Researcher: The target is a KTSC domain-containing protein from Enterobacterales, possibly just one domain of it. The site spans several strands, nearby loops and both ends of the chain.

Target: MERYKNLGGTSGVVCYEIAGDAITVEFQDGSAYLYNSMKPGLRAVQQMQQLASTGRGLNSFINTRVRKNYARKLR

Starting antibody Fv: VH: QVQLVQSGAEVKKPGASVKVSCKASGYSFTNSIFHWVRQAPGQGLEWMGTIAANSGSTNYAQKFQGRVSMTRDTSTSTVYMELSSLRYEDTAVYYCAREYNHDDDSDDSSQTLRIAYWGQGTLVTVSS VL: QSVLTQPASVSGSPGQSITISCTGTSSDVGRLAYVSWYQQHPGKAPKLMIYEDSKRPSGVSSRFSGSKSGNTASLTISGLQAEDEADYYCFSQFSVSSLVFGGGTKLTVL

Predicted starting complex, target first:
Amino acid sequence: MERYKNLGGTSGVVCYEIAGDAITVEFQDGSAYLYNSMKPGLRAVQQMQQLASTGRGLNSFINTRVRKNYARKLR
Amino acid sequence: QVQLVQSGAEVKKPGASVKVSCKASGYSFTNSIFHWVRQAPGQGLEWMGTIAANSGSTNYAQKFQGRVSMTRDTSTSTVYMELSSLRYEDTAVYYCAREYNHDDDSDDSSQTLRIAYWGQGTLVTVSS
Amino acid sequence: QSVLTQPASVSGSPGQSITISCTGTSSDVGRLAYVSWYQQHPGKAPKLMIYEDSKRPSGVSSRFSGSKSGNTASLTISGLQAEDEADYYCFSQFSVSSLVFGGGTKLTVL
């Protein structure tokens, strides 16, 4: 997993992993979720991958646009 | 009701390729994630990769990157695994498997990994 | 990256309870991800026995139970029967590209 840059300084996202059309996101509480083309769908995942790489806005996008529409809870 | 039927056993020479098919029946082929798992004689299970049937998106174990290709054909409800540059240590039973899919309006909001359906396995023997 | 460690073998007598452990080892993970358990008889495909640490699929005997504490998951089989003699694997997904089987445990019923 790769460390999230957290350029805004207040994000609850700690690290992520991008592979194919999917992303894993881990939060400060130790929970981790898989997002893929089934949930929340390809366009949302592509946006998440871009925000993760940029290091800004990923947590806000999840909280406002994706919410609980994840494919799988890992931990 | 859900079934995964794999192609028959194969014998290959080192350096060749093999393509194993897995025909799925039951609900939600396009809403399914399929796994390929192999097992060398007398050894444990080894995860090879996944394919999402809706998009054809794949994720492969690092060990197989560059040698494995997983594809699907939605018109026949079939997934494929192709392994190239075969070596003697690739002799194994190759399984396809399908995740359980809650494709109705149930309140199953906590989706977790559940590989519920397995094919019968395909023996691939690599020998001279 | 995590490795899932299982004992190579366990044994028990009919009617006893036995437990198979699965321990994650990782410097990069704060806690073990969700664990599933698979039973495999010789020459047969694996069968899912437990998912999400402790949930049983429909059709799996209540003699099989799963638990997790700290970095160790456990499969417990009560009322051991001859047909329980098989190999057992734990399995977990740590990330989109990290899915790992344990090495497997051979259960012998004496």

Modeller: All structures and binding effects here are predictions, and experiments might disagree. H: and L: mark the antibody's heavy and light chains, each numbered sequentially, and unprefixed residues are the target's. Each variant is built on the incumbent, the best design so far.

Researcher: Take L:arginine 31 to glycine, L:leucine 32 to phenylalanine and L:tyrosine 34 to asparagine, all in CDR-L1. The arginine grazes Asp29 through Ser31 and Arg75, and the leucine grazes Arg75. The tyrosine packs against Lys73, Leu74 and Arg75, with a backbone hydrogen bond to Leu74. Does this variant at least match the incumbent?

Modeller: No, it is predicted to fall short. L:Asn34 hydrogen-bonds to the Lys73 backbone, L:Gly31 only brushes Arg75, and L:Phe32 has no steady contact. Lost tyrosine packing is a plausible cause, though not isolated.

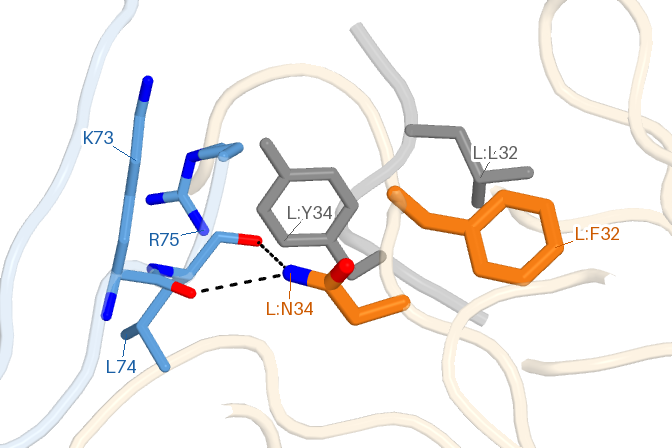
L:tyrosine 34 to asparagine and L:leucine 32 to phenylalanine near Lys73, Leu74 and Arg75, with old side chains gray, new ones orange and target residues blue. These views use one predicted model apiece and draw its polar contacts as dashes; only those that persist from model to model count as bonds in the text.

Researcher: What does L:tyrosine 34 to isoleucine alone, at that same contact, do to affinity?

Modeller: It lowers predicted affinity sharply, leaving no reliable pose. Hydrophobicity seems insufficient: a short, branched side chain probably cannot cover this strand as the ring does.

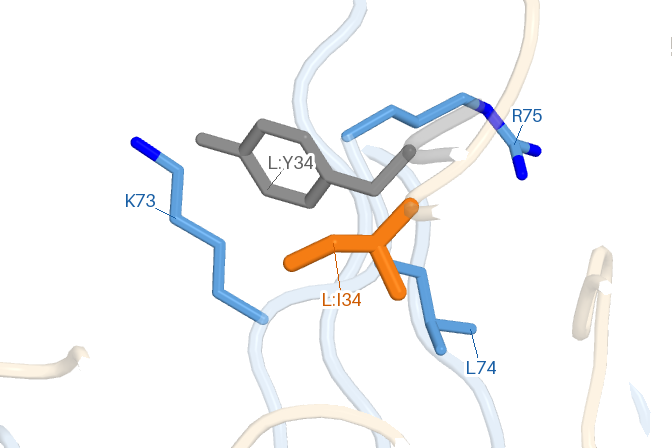
L:tyrosine 34 to isoleucine beside Lys73, Leu74 and Arg75.

Researcher: Consider H:serine 110 to glycine, H:threonine 112 to valine, L:glutamine 93 to glutamate and L:serine 98 to tyrosine. H:Ser110 has no steady contact, H:Thr112 skims Arg72 and Lys73, and L:Ser98 skims Glu17. L:Gln93 hydrogen-bonds to Arg72 and packs against Leu74. Is this worth synthesizing for tighter binding?

Modeller: No, it is expected to bind far worse. No dependable pose emerges. Glutamate might seem to suit Arg72, but burying charge beside Leu74 could be costly, and the other replacements may contribute.

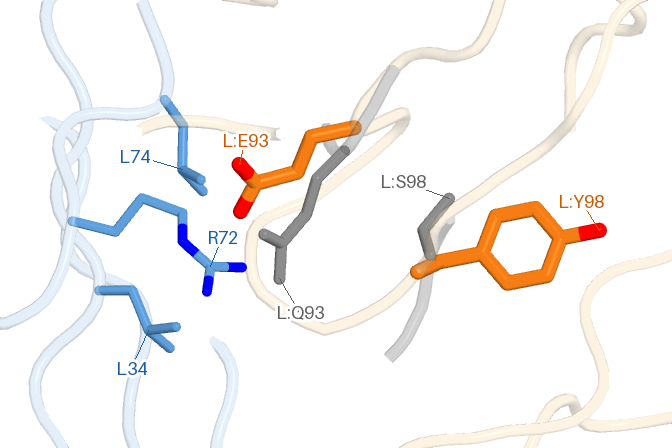
L:glutamine 93 to glutamate and L:serine 98 to tyrosine, overlaid on the incumbent's pose near Leu34, Arg72 and Leu74.

Researcher: H:Asn31 brushes Met38, H:Ser110 lacks a steady partner, and L:Arg31 skims the Asp29 region. True or false: H:asparagine 31 to phenylalanine, H:serine 110 to leucine and L:arginine 31 to asparagine together outperform the incumbent.

Modeller: False, they are predicted to underperform badly. The antibody cannot be placed with confidence, and those faint original contacts don't explain why.

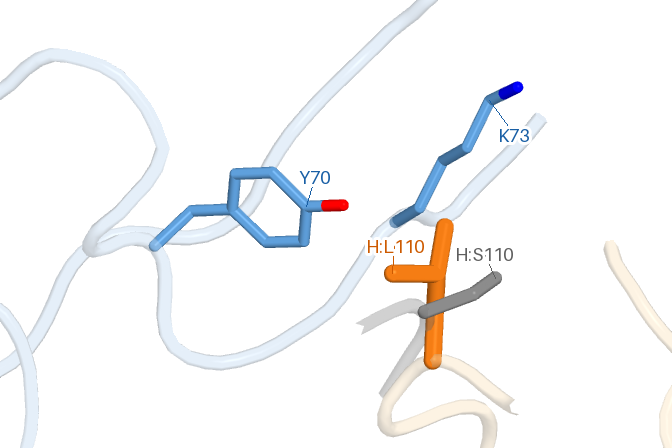
H:serine 110 to leucine near Tyr70 and Lys73.

Researcher: Pair L:arginine 31 to asparagine with H:glutamate 99 to glutamine and L:phenylalanine 94 to leucine. H:Glu99 in CDR-H3 forms a salt bridge with Arg72, and the L:Phe94 backbone hydrogen-bonds to Arg75. Is this at least as good as the incumbent?

Modeller: No, it falls far short in the prediction, with no trustworthy pose. Glutamine keeps glutamate's shape without its charge, so the lost salt bridge is one suspect.

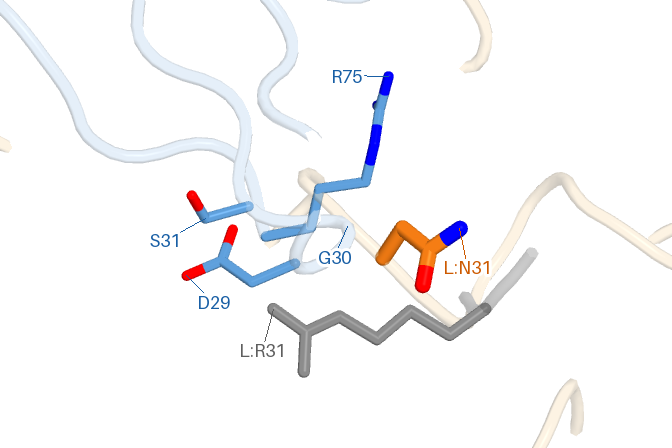
L:arginine 31 to asparagine, overlaid on the incumbent's pose near Asp29, Gly30, Ser31 and Arg75.

Researcher: H:Asn59 grazes Ala19 and Gly20. In CDR-L3, L:Val96 packs against Glu17, Ala19 and Leu34, its backbone bonding to Thr24, while L:Ser97 hydrogen-bonds to Glu17. How do H:asparagine 59 to glycine, L:valine 96 to glutamate and L:serine 97 to aspartate affect affinity?

Modeller: Predicted affinity drops steeply, and the pose becomes uncertain. The new acids probably repel Glu17, and one would occupy a largely nonpolar patch.

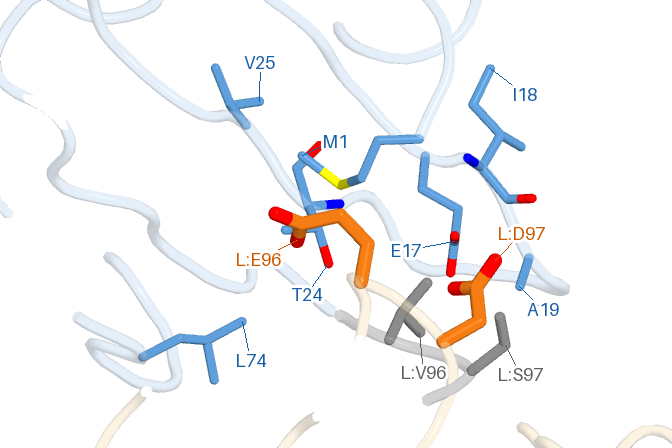
L:valine 96 to glutamate and L:serine 97 to aspartate, overlaid on the incumbent's pose near Glu17, Ala19 and Thr24.

Researcher: Try L:valine 96 to tyrosine on that patch, with H:asparagine 59 to glutamine by Ala19, L:arginine 31 to glutamate by Asp29 and L:serine 98 to arginine by Glu17. Is it worth making?

Modeller: No, it is predicted to bind far worse, without a settled pose. Tyrosine may be too bulky for valine's place, and L:Glu31 may repel Asp29, but neither is isolated.

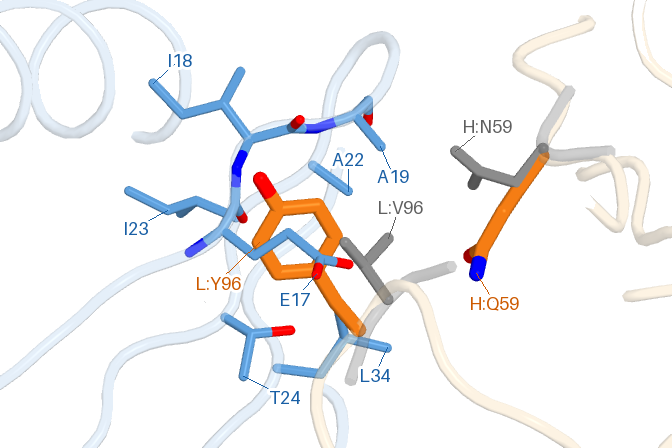
L:valine 96 to tyrosine and H:asparagine 59 to glutamine, overlaid on the incumbent's pose near Glu17, Ala19, Thr24 and Leu34.

Researcher: H:Ile33 rests on Met38, H:Leu113 rests on Arg72, and the L:Phe94 backbone bonds to Arg75. True or false: H:isoleucine 33 to valine, H:leucine 113 to aspartate and L:phenylalanine 94 to tyrosine beat the incumbent.

Modeller: False, the variant is computed to trail far behind, with no convincing pose. The heavy-chain replacements both remove nonpolar surface, which may matter more than offering Arg72 another charge.

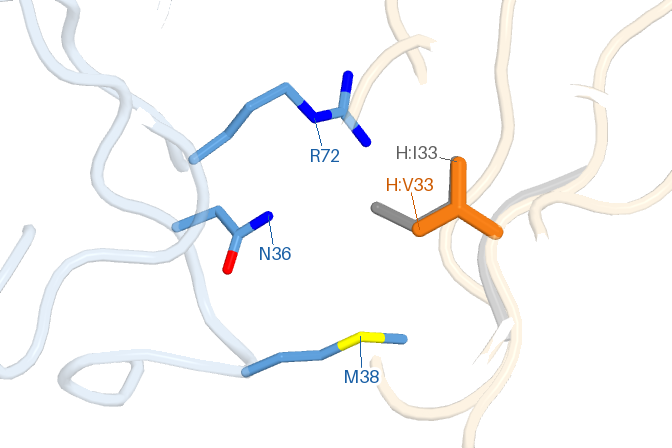
H:isoleucine 33 to valine, overlaid on the incumbent's pose near Asn36, Met38 and Arg72.

Researcher: Combine H:histidine 102 to tyrosine, H:threonine 112 to valine, L:glutamine 93 to glutamate and L:phenylalanine 94 to leucine. The histidine has no steady contact, and the others touch the stretch from Arg72 to Arg75. Does this match or beat the incumbent?

Modeller: No, it is predicted to fall well short, and it docks differently. H:Tyr102 packs against Leu51, Arg56 and Gly57, H:Val112 against Arg65 and L:Glu93 against Arg43, while L:Leu94 has no steady partner. These contacts apparently cannot compensate for the original interface.

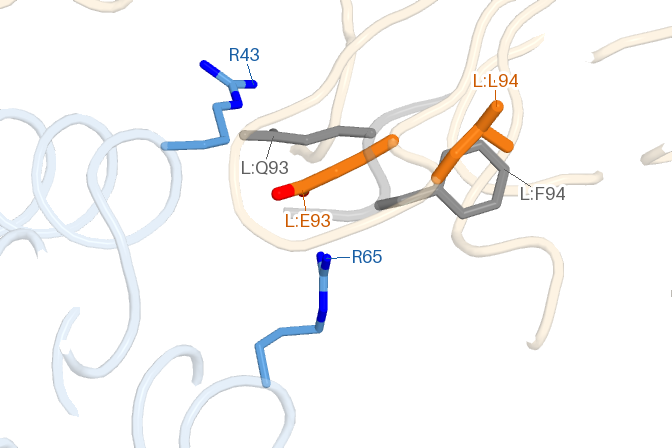
L:glutamine 93 to glutamate and L:phenylalanine 94 to leucine, with the incumbent overlaid on the variant's pose near Arg43 and Arg65.

Researcher: H:Glu99 pairs with Arg72, L:Arg31 skims the Asp29 region, and L:Ala33 brushes Leu74 and Arg75. What do H:glutamate 99 to tyrosine, L:arginine 31 to serine and L:alanine 33 to glutamate do to affinity?

Modeller: They greatly lower predicted affinity, and no firm pose remains. As with glutamine, the salt bridge cannot form, though both variants also replace L:Arg31, so the cause stays open.

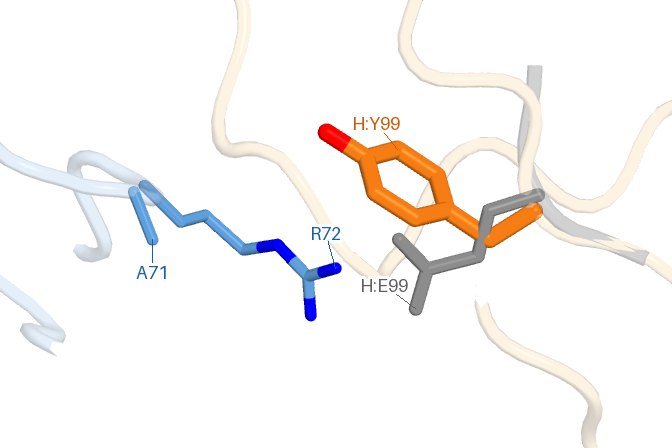
H:glutamate 99 to tyrosine, overlaid on the incumbent's pose near Ala71 and Arg72.

Researcher: Should I synthesize H:asparagine 59 to glycine, H:threonine 112 to tyrosine and L:arginine 31 to asparagine together? The originals lightly touch Ala19, Arg72 and Asp29 respectively, along with their neighbours.

Modeller: No, binding is expected to be much weaker, with the pose unresolved. Tyrosine could crowd the Arg72 strand, but such light contacts offer no clear explanation.

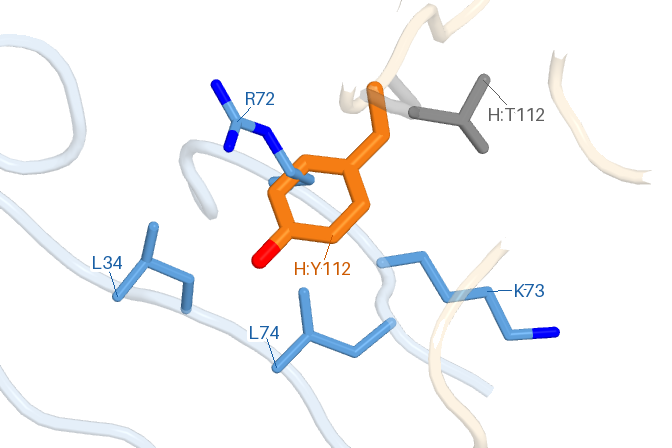
H:threonine 112 to tyrosine, overlaid on the incumbent's pose near Leu34, Arg72, Lys73 and Leu74.

Researcher: L:Phe94 holds Arg75 through its backbone. True or false: L:phenylalanine 94 to tyrosine alone outperforms the incumbent.

Modeller: True, it is predicted to, and it becomes the incumbent. L:Tyr94 keeps the backbone bond and adds packing against Met1 and Arg75, perhaps because a hydroxyl-tipped ring suits this partly polar edge. The earlier loss with this replacement therefore points to H:Val33, H:Asp113 or both.

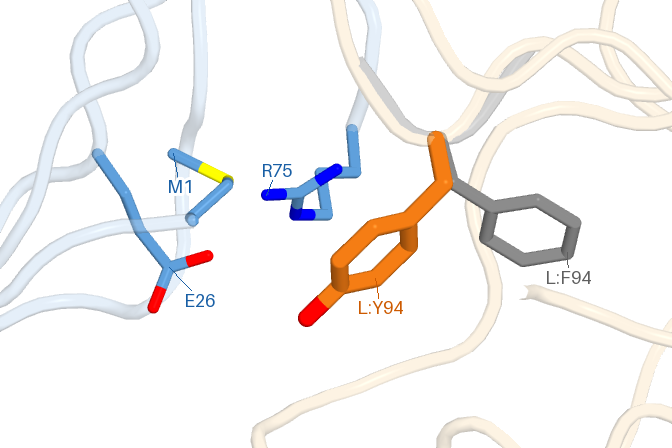
L:phenylalanine 94 to tyrosine near Met1, Glu26 and Arg75.

Researcher: Take H:threonine 58 to alanine, H:histidine 102 to proline, H:glutamine 111 to lysine and L:glycine 30 to arginine. Only the glutamine has a steady contact, a backbone hydrogen bond with Lys73. Does this at least equal the incumbent?

Modeller: Yes, it surpasses it in the prediction, and all four carry forward. H:Lys111 keeps that bond, packs against Tyr70 and hydrogen-bonds to the Lys68 and Tyr70 backbones, despite lying near the like-charged Lys39. L:Arg30 packs against Glu26. Those contacts may help, although H:Ala58 and H:Pro102 could act through loop shape without touching the target.

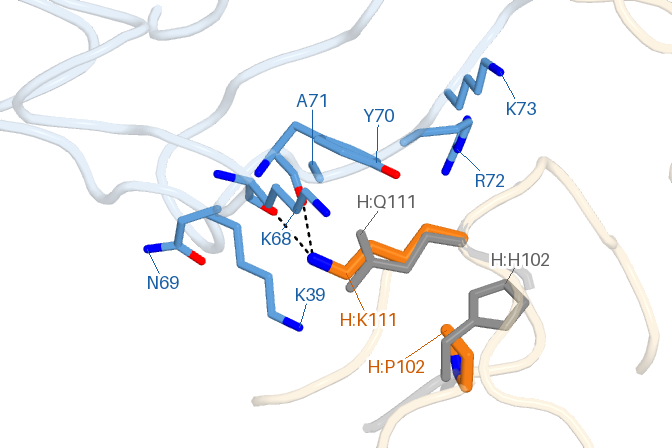
H:glutamine 111 to lysine and H:histidine 102 to proline near Lys39, Lys68, Tyr70 and Lys73.

Researcher: Suppose those contacting residues revert, through H:lysine 111 to glutamine, L:arginine 30 to glycine and L:tyrosine 94 to phenylalanine. Add H:tyrosine 100 to arginine, where there is no steady contact. What happens to affinity?

Modeller: Predicted affinity holds about steady, so the incumbent stays. H:Gln111 retains Tyr70 packing and the Lys73 bond, but the lysine's extra hydrogen bonds and the packing on Glu26, Met1 and Arg75 disappear. H:Arg100 finds no partner. The contacts don't explain the tie, which cautions against crediting the lysine or L:Arg30 for the previous gain.

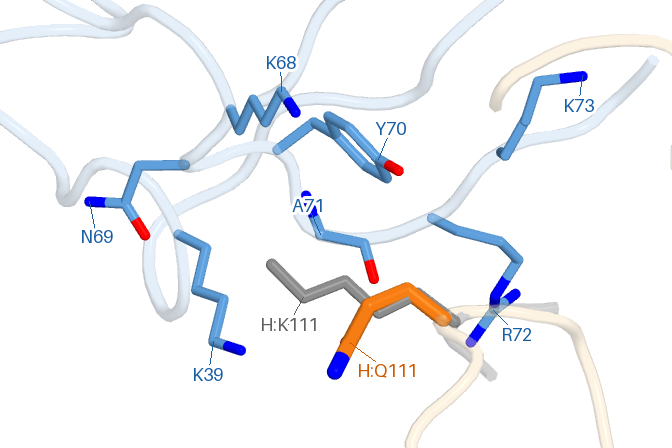
H:lysine 111 to glutamine near Lys39, Lys68, Tyr70 and Lys73.

Researcher: In CDR-H2, H:Ser57 now packs against Asp21 and H:Asn59 against Ala19, while L:Ser98 grazes Glu17. Are H:serine 57 to glycine, H:asparagine 59 to valine and L:serine 98 to threonine worth making together?

Modeller: Yes, predicted binding improves, and this becomes the incumbent. H:Val59 packs against Ala19, H:Gly57 only skims Asp21, and L:Thr98 still grazes Glu17. H:Ser55 gains a hydrogen bond to Asp21. Valine may suit the nonpolar alanine and glycine may let the loop settle, but the credit cannot be divided.

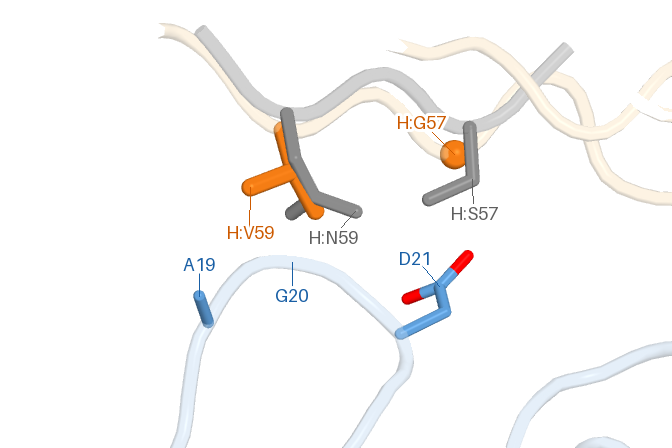
H:asparagine 59 to valine and H:serine 57 to glycine near Ala19, Gly20 and Asp21.

Researcher: Consider H:isoleucine 33 to tyrosine, L:aspartate 28 to glutamine, L:tyrosine 34 to valine and L:serine 95 to phenylalanine. The isoleucine rests on Met38, the aspartate sits near the like-charged Glu26, and the tyrosine covers Lys73 through Arg75. The serine packs against Met1, Glu17 and Thr24 and hydrogen-bonds to Glu17. True or false: this beats the incumbent.

Modeller: False, it is predicted to do far worse. H:Tyr33 adds hydrogen bonds to Asn36 and Ser37, L:Gln28 removes the repulsion, and the L:Val96 backbone bonds to Glu17. But L:Val34 holds only Leu74, and L:Phe95 loses the Glu17 hydrogen bond and Thr24 packing. L:Tyr94 also loses its packing, and H:Lys111 leaves Ala71. The losses presumably dominate, consistent with the other replacements of L:Tyr34.

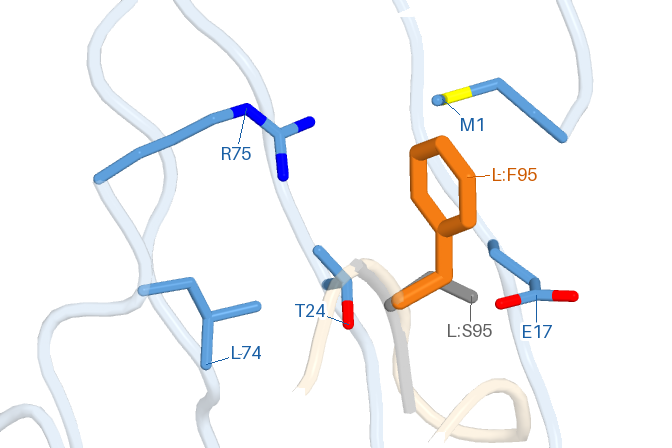
L:serine 95 to phenylalanine near Met1, Glu17, Thr24, Leu74 and Arg75.

Researcher: H:Asn31 in CDR-H1 just brushes Met38. Is H:asparagine 31 to isoleucine at least as good as the incumbent?

Modeller: Yes, it roughly matches it in the prediction, but is not carried forward. Isoleucine also only brushes Met38, probably too lightly for its hydrophobicity to count.

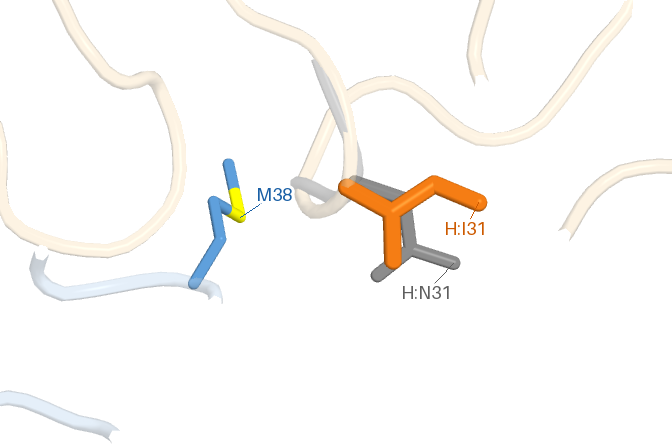
H:asparagine 31 to isoleucine beside Met38.

Researcher: Which design is best overall?

Modeller: The incumbent, which carries H:Gly57, H:Ala58, H:Val59, H:Pro102, H:Lys111, L:Arg30, L:Tyr94 and L:Thr98. It is predicted to bind far better than the start, with a confidently modelled interface.

Its sequence: VH: QVQLVQSGAEVKKPGASVKVSCKASGYSFTNSIFHWVRQAPGQGLEWMGTIAANSGGAVYAQKFQGRVSMTRDTSTSTVYMELSSLRYEDTAVYYCAREYNPDDDSDDSSKTLRIAYWGQGTLVTVSS VL: QSVLTQPASVSGSPGQSITISCTGTSSDVRRLAYVSWYQQHPGKAPKLMIYEDSKRPSGVSSRFSGSKSGNTASLTISGLQAEDEADYYCFSQYSVSTLVFGGGTKLTVL

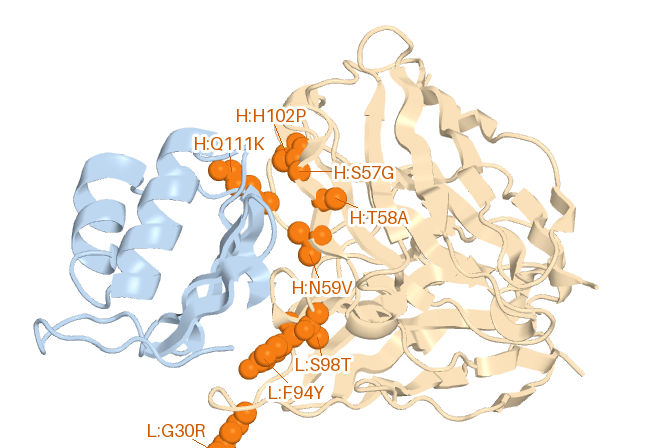
The whole final complex, with the target pale blue, the binder pale orange and side chains that differ from the start as orange spheres.

Researcher: What does this target want from a binder?

Modeller: The predictions favor a close fit along Arg72 to Arg75. The clearest evidence supports tyrosine at L:34 and L:94. Around Arg72, the favored design keeps an acid at H:99, a neutral amide at L:93 and a nonpolar leucine at H:113, while H:111 bonds to Lys73 through its backbone with either lysine or glutamine.

Near Glu17 and Ala19, the predictions favor small hydrogen-bonding serines at L:95 and L:97 and compact valines at L:96 and H:59. H:Ile33 covers Met38, H:Asn54 and H:Ser55 hydrogen-bond to Ser37, and H:Asp103 pairs with Lys39. These preferences are less certain, since they rest on combined replacements or contacts alone.

The predictions argue against smaller residues at L:34 and, more tentatively, against acids or bulky rings near Glu17, removing the Arg72 salt bridge, or replacing L:Arg31, whose faint starting contact ends up as a hydrogen bond to the Asp29 backbone.